The starting design is a 76-residue minibinder that sits against its target, a cupin domain, with two strands and two helices.

Target sequence: MTILVEWPPGHPGLPPHRHSGPSFGYVMEGALRFELEREPERVVEAGGTFWEPGGDVIHHQDGNALSDAPTRFVVTMVCAPGQPMLTVVDEEELKERAHLRAPRPSEG

Starting binder: SNYIEFDDEKGDIGKILIISDPKLLLIVLLGHVRNEAQMSPEAKAFVKAVARAHYDELKKVFTPEELKLLEDFLNQ

A model of the two together, with the target as the first chain:
Amino acid sequence: MTILVEWPPGHPGLPPHRHSGPSFGYVMEGALRFELEREPERVVEAGGTFWEPGGDVIHHQDGNALSDAPTRFVVTMVCAPGQPMLTVVDEEELKERAHLRAPRPSEG
Amino acid sequence: SNYIEFDDEKGDIGKILIISDPKLLLIVLLGHVRNEAQMSPEAKAFVKAVARAHYDELKKVFTPEELKLLEDFLNQ
Repeated sequence: MTILVEWPPGHPGLPPHRHSGPSFGYVMEGALRFELEREPERVVEAGGTFWEPGGDVIHHQDGNALSDAPTRFVVTMVCAPGQPMLTVVDEEELKERAHLRAPRPSEG
Repeated sequence: SNYIEFDDEKGDIGKILIISDPKLLLIVLLGHVRNEAQMSPEAKAFVKAVARAHYDELKKVFTPEELKLLEDFLNQ
């Protein structure tokens, strides 16, 4: 499945979530905040790409890095038949796995 | 239009458009082809597998130039 996402300026994106399978994407416009469990947050600018393995890995951040412009990106997601495209991770599990989150850079 | 709205804490509305369009898949694939140096071997193998699985459908929407780029990527 391939989707187009548009976040208005400063939009935080989705809450922390998982994908049942791999995903890969491309930023068409703006700048995307991208953070996976065990990896530091990075900013993917327009023309840039990202990939995530899915499975057990928490996707912590997919918000708009820009405060003054929208961000638009396309994602191709692969999931097993009958599985949801994403699952929100609850607060109990986020606390249990908080030690797996990479140190976040201050303000970028 | 097929979209899902997702509001932030301030009430700003995000949009997720669910589109079954091979042109969107082409955009993502060409983006990765043009940024190949940034791909891990695992990501590269996965992107190639997806491109191969959808090749006949993508062939119908490619320009000759785009198809050449994709074919060169797949044959590495």

The binder's second strand pairs with the target's N-terminal strand, while its first lies along the target loop around His11. Its helices cover the target sheet bearing Phe24, Thr49 and Trp51. All structures here are models, and all effects on binding are computed from them rather than measured. Substitutions refer to the binder, and each design is compared with the parent sequence, the best so far.

## Design 1

With p.Asp8Gln + p.His32Phe, computed binding goes down. In the parent, Asp8 touches target His11 and Pro12, and His32 hydrogen-bonds to the backbone of target Gly25. A phenylalanine side chain cannot form that bond, but the variant cannot be placed reliably, so this explanation is tentative.

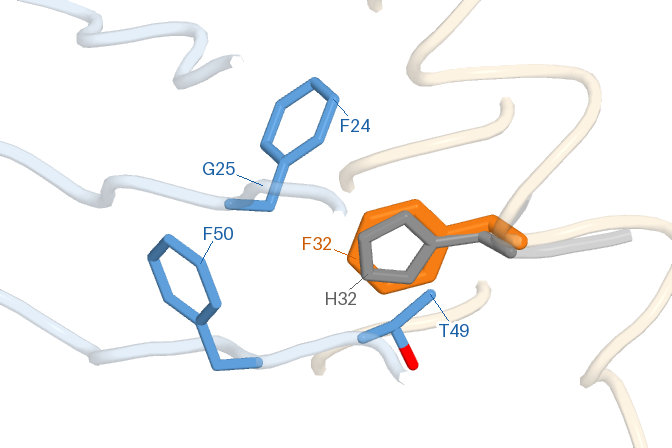
The site of p.His32Phe, with the old side chain gray, the new one orange, and target Phe24, Gly25 and Thr49 blue. Throughout, dashed lines are the polar contacts of just the one model drawn; only those that persist from model to model count as bonds in the text.

## Design 2

The p.Leu25Val + p.Leu29Lys design is predicted to bind far worse. The two first-helix leucines rest against target Thr76 and Phe24, respectively. Shortening one and charging the other plausibly disrupts nonpolar packing, although the variant's binding geometry is uncertain.

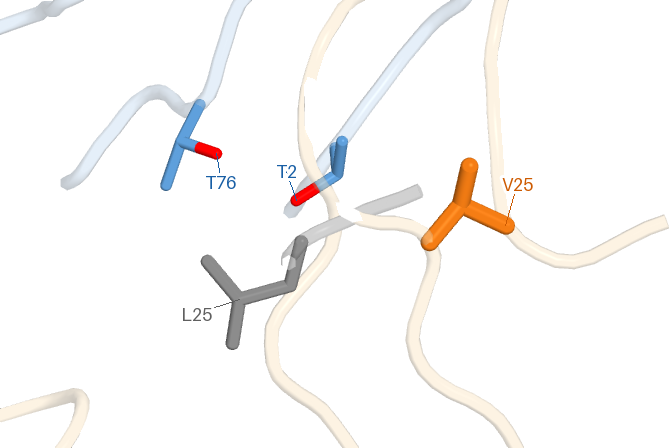
The p.Leu25Val substitution, overlaid on the parent's pose beside target Thr2 and Thr76.

## Design 3

Computed binding rises sharply with p.Phe6Val + p.His32Asn, which becomes the parent sequence. On the first strand, Val6 keeps the backbone bond to target His11 and trades contacts with target Gly13 and Pro15 for Trp7. Binder Asn32 preserves histidine's bond to target Gly25, and binder Asp12, Ile16 and Ile27 gain contacts. Smaller side chains may let the binder settle closer, though neither substitution can be credited alone.

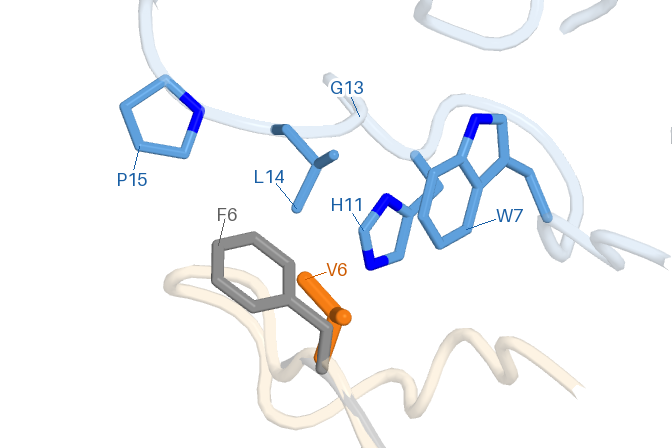
The p.Phe6Val substitution among target Trp7, His11 and Leu14.

## Design 4

Combining p.Lys23Asp + p.Leu29Ile + p.Glu42Gln lowers computed binding. Binder position 23 has no stable partner in either form, and Ile29 still meets target Phe24. Gln42 only grazes target Trp51, and binder Val28 loses target Tyr26, so looser helix packing may be responsible.

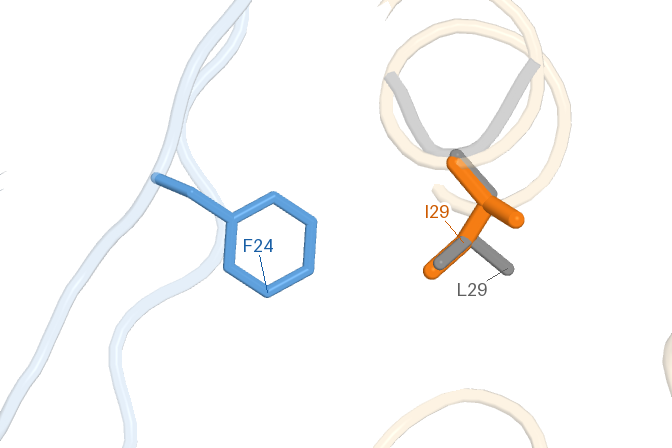
The p.Leu29Ile substitution beside target Phe24.

## Design 5

Predicted binding is worse for p.Gln38Thr + p.Glu42Tyr + p.Phe46Trp. Binder position 38 stays peripheral, and Tyr42 retains target Trp51. On the second helix, Phe46 touches target Pro22, Phe24, Trp51 and Val78, whereas tryptophan loses both aromatic partners, suggesting that the larger ring fits poorly.

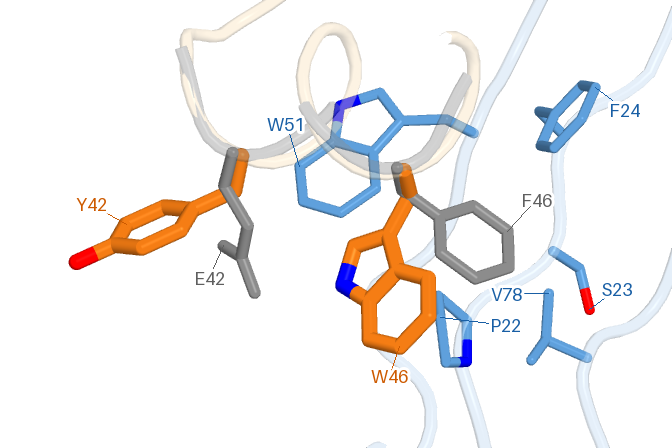
The p.Phe46Trp + p.Glu42Tyr substitutions near target Pro22, Phe24, Trp51 and Val78.

## Design 6

The p.Ile19Thr + p.Leu29Ile design is predicted to bind better, and both substitutions are carried forward. On the second strand, Thr19 keeps the backbone pairing with target Thr2 and now also nestles against it, while binder Leu24 gains target Leu4. Threonine retains a branched, strand-friendly shape and may better suit a polar neighbor. Binder Ile29 meets target Phe24 as leucine does.

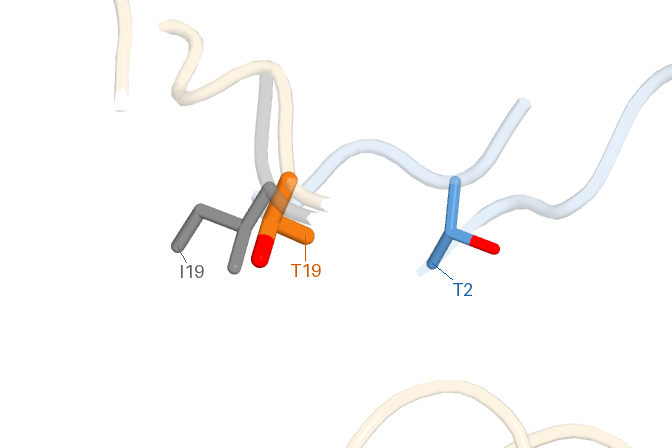
The p.Ile19Thr substitution next to target Thr2.

## Design 7

On its own, p.Asp7Pro raises computed binding and joins the parent sequence. Either residue at this first-strand position only brushes target His11, so contacts do not explain the gain. Proline may help by restraining the backbone.

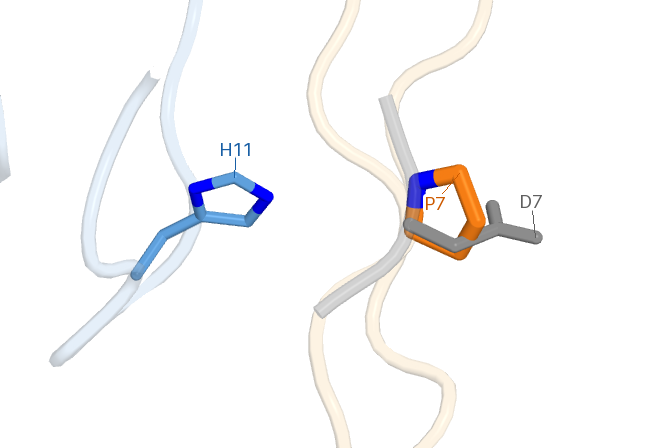
The p.Asp7Pro substitution near target His11.

## Design 8

With p.Asn32Val + p.Val50Ile, computed binding falls steeply. Binder Val32 still touches target Phe24 and Thr49 but loses the hydrogen bond to Gly25, while binder Ile50 retains target Phe24. The likeliest cost is a target backbone group left without its polar partner.

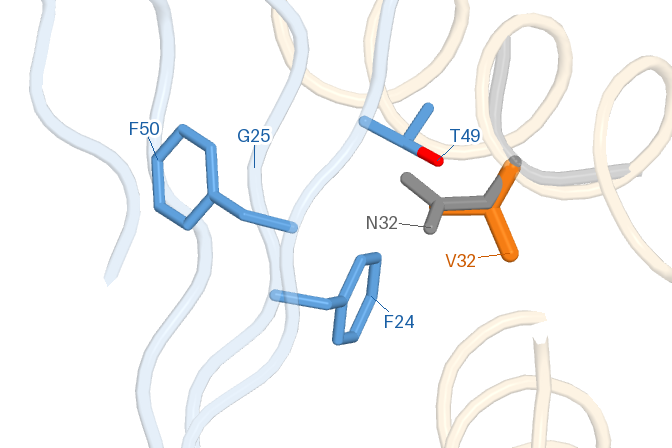
The p.Asn32Val substitution beside target Phe24, Gly25 and Thr49.

## Design 9

The p.Ile4Glu + p.Ile16Val + p.Ala43Gly design is predicted to bind worse. Each substitution removes nonpolar surface: Glu4 gives up a faint contact with target Met85, Val16 no longer reaches target Leu14, and Gly43 hardly meets target Trp51. A new contact between binder Phe46 and target Ser23 apparently does not compensate.

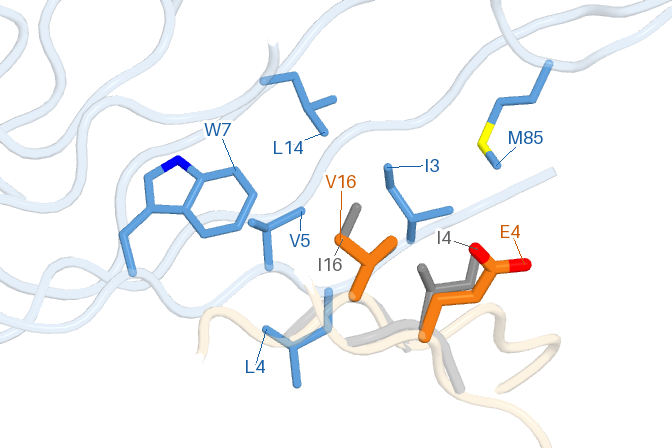
The p.Ile16Val + p.Ile4Glu substitutions with target Ile3, Val5, Trp7, Leu14 and Met85.

## Design 10

For p.Ile13Ser + p.Val28Phe, computed binding drops by a large margin. Binder Ser13 remains peripheral. On the first helix, Phe28 gains target Thr76 but loses valine's contacts with target Gly25 and Tyr26. Although hydrogen bonds appear elsewhere, binder Ile18 and Thr19 lose their hold on target Met1 and Thr2, suggesting that the bulky ring shifts the binder.

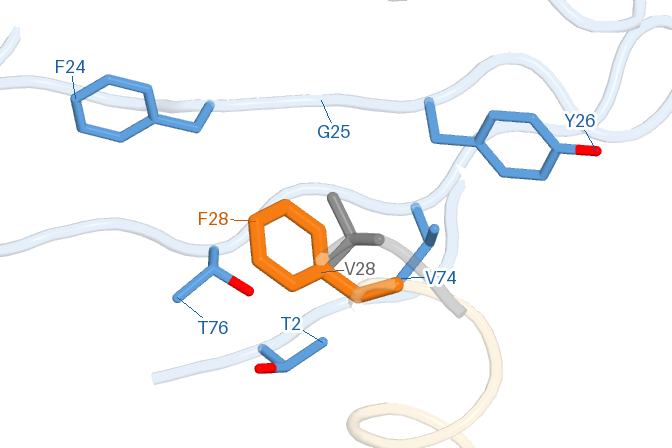
The p.Val28Phe substitution among target Phe24, Gly25, Tyr26, Val74 and Thr76.

## Design 11

Computed binding is essentially unchanged by p.Val6Leu, so the parent keeps valine. Leucine likewise touches target Trp7, His11 and Leu14 and keeps the backbone bond. Binder Ile16 loses target Leu14 without evident cost.

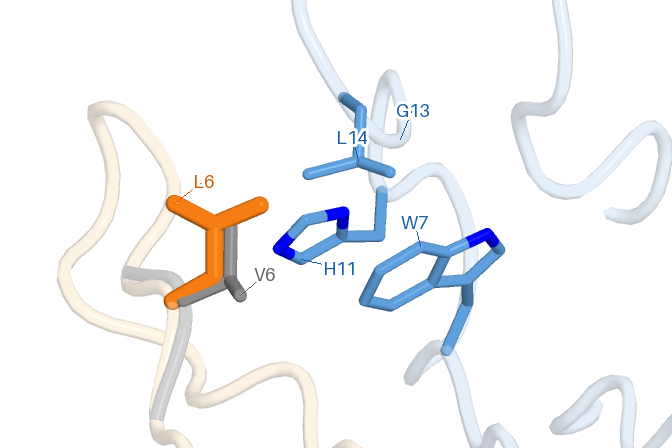
The p.Val6Leu substitution with target Trp7, His11 and Leu14.

## Design 12

The p.Asp8Glu + p.Thr19Ile design is predicted to bind far worse. Binder Glu8 retains target His11 and Pro12, but Ile19 loses the backbone pairing with target Thr2, and binder Asn32 loses target Phe24. The strand end may be fraying, although isoleucine pairs there in an earlier parent and cannot be blamed alone.

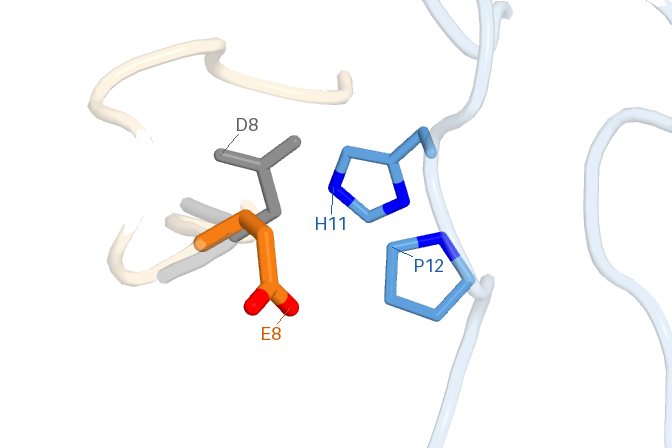
The p.Asp8Glu substitution beside target His11 and Pro12.

## Design 13

With p.Lys10Gln, predicted binding stays about level, and the parent stands. Lysine in this binder loop only skims target Pro9, and glutamine has no lasting contact, so little appears to be at stake.

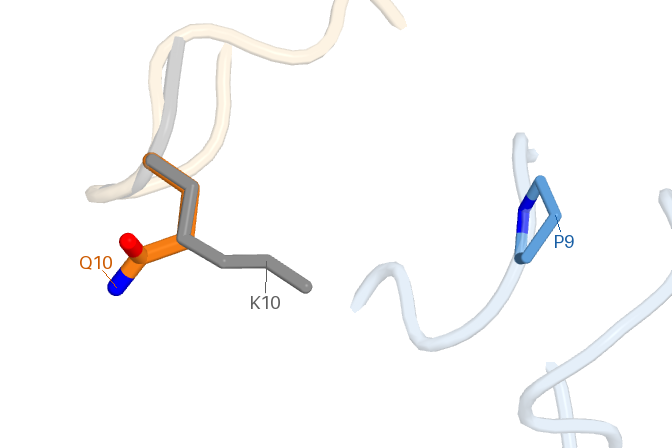
The p.Lys10Gln substitution near target Pro9.

## Design 14

Computed binding goes up with p.Lys15Tyr + p.Leu17Phe + p.Val28Asn, and all three enter the parent sequence. Binder Tyr15 and Phe17 preserve the strand pairing, and the Phe17 ring lies against target Leu4 and Glu6. Binder Asn28 keeps most of valine's packing while adding hydrogen bonds to target Thr76 and the backbone of target Phe24 and Tyr26. A compact amide can suit a covered site when its polar groups find partners, though the aromatic substitutions may share the credit.

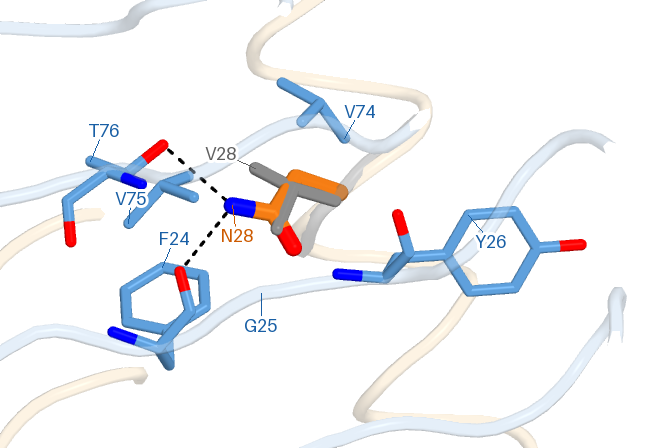
The p.Val28Asn substitution among target Phe24, Tyr26, Val74 and Thr76.

## Design 15

A large fall in computed binding follows p.Asp12Gly + p.Asn32Tyr + p.Ala43Ser. The contacts do not account for it: binder Tyr32 keeps the bond to target Gly25 and adds one to the Phe50 backbone, while binder Gly12 and Ser43 keep their predecessors' neighbors. Tyrosine's bulk, glycine's flexibility or serine's polarity beside target Trp51 could each contribute.

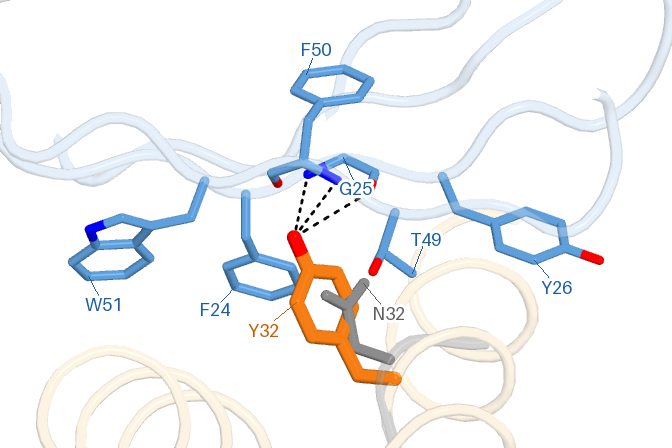
The p.Asn32Tyr substitution with target Phe24, Gly25, Thr49 and Phe50.

## Design 16

The p.Asn28Ser + p.Asn32Gln design is predicted to bind worse. Binder Ser28 still bonds to target Thr76 but loses the bonds to the target backbone at Phe24 and Tyr26, probably because it is too short. Binder Gln32 keeps the bond to target Gly25, while binder Leu24 loses target Leu4 and Met28.

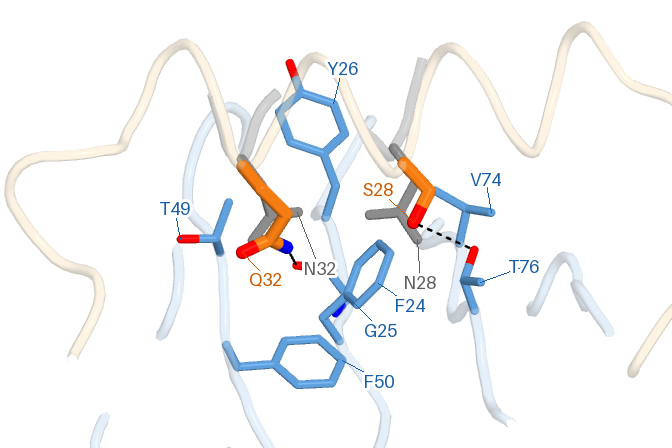
The p.Asn28Ser + p.Asn32Gln substitutions beside target Phe24, Gly25, Tyr26 and Thr76.

## Design 17

With p.Ile16Arg + p.Phe17His, computed binding goes down. Binder Arg16 loses target Met85 and brings a charge among nonpolar target Ile3, Val5, Trp7 and Leu14. Binder His17 keeps its backbone pairing but loses target Glu6. This stretch of strand seems to prefer hydrophobic side chains.

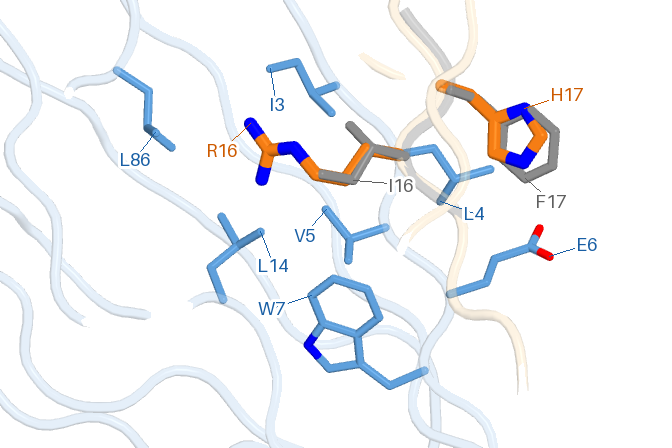
The p.Ile16Arg + p.Phe17His substitutions along target Ile3, Leu4, Val5, Glu6 and Trp7.

## The resulting interface

Design 14 is the best overall, with a confidently modelled interface and far better predicted binding than the start. It carries p.Phe6Val + p.Asp7Pro + p.Lys15Tyr + p.Leu17Phe + p.Ile19Thr + p.Val28Asn + p.Leu29Ile + p.His32Asn.

Final binder: SNYIEVPDEKGDIGYIFITSDPKLLLINILGNVRNEAQMSPEAKAFVKAVARAHYDELKKVFTPEELKLLEDFLNQ

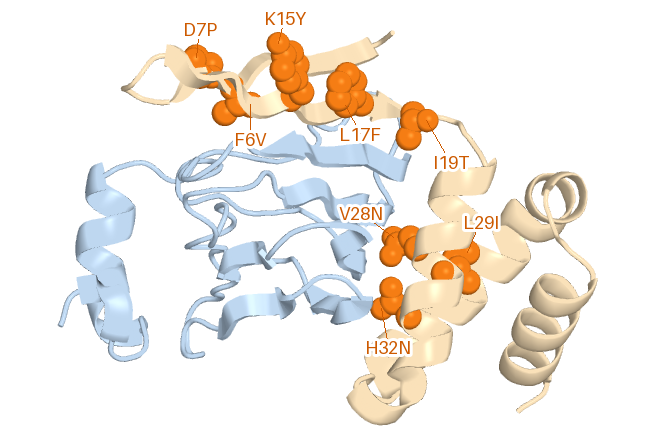
The final complex, with the target pale blue, the binder pale orange, and side chains that differ from the start as orange spheres.

Along the binder's strands, the predictions favor backbone pairing from positions 15, 17 and 19 to target Glu6, Leu4 and Thr2, with hydrophobic side chains at 16 and 17 and threonine at 19. Beside the target's His11 loop, they favor valine or leucine at binder position 6 and proline at 7.

On the helices, they favor asparagines at 28 and 32, which hydrogen-bond to the target backbone from Phe24 to Tyr26. Nonpolar binder residues complete the face: Leu25 against target Thr76, Ile29, Phe46, Val47 and Val50 around target Phe24, and Ala43 against target Trp51.

The warnings come from combined substitutions and are therefore less certain. In the binder, the predictions argue against large rings at 28 or 32, removal of the hydrogen bonds made there, charge at 16 or 29, tryptophan at 46, and changes that loosen the end of the paired strand.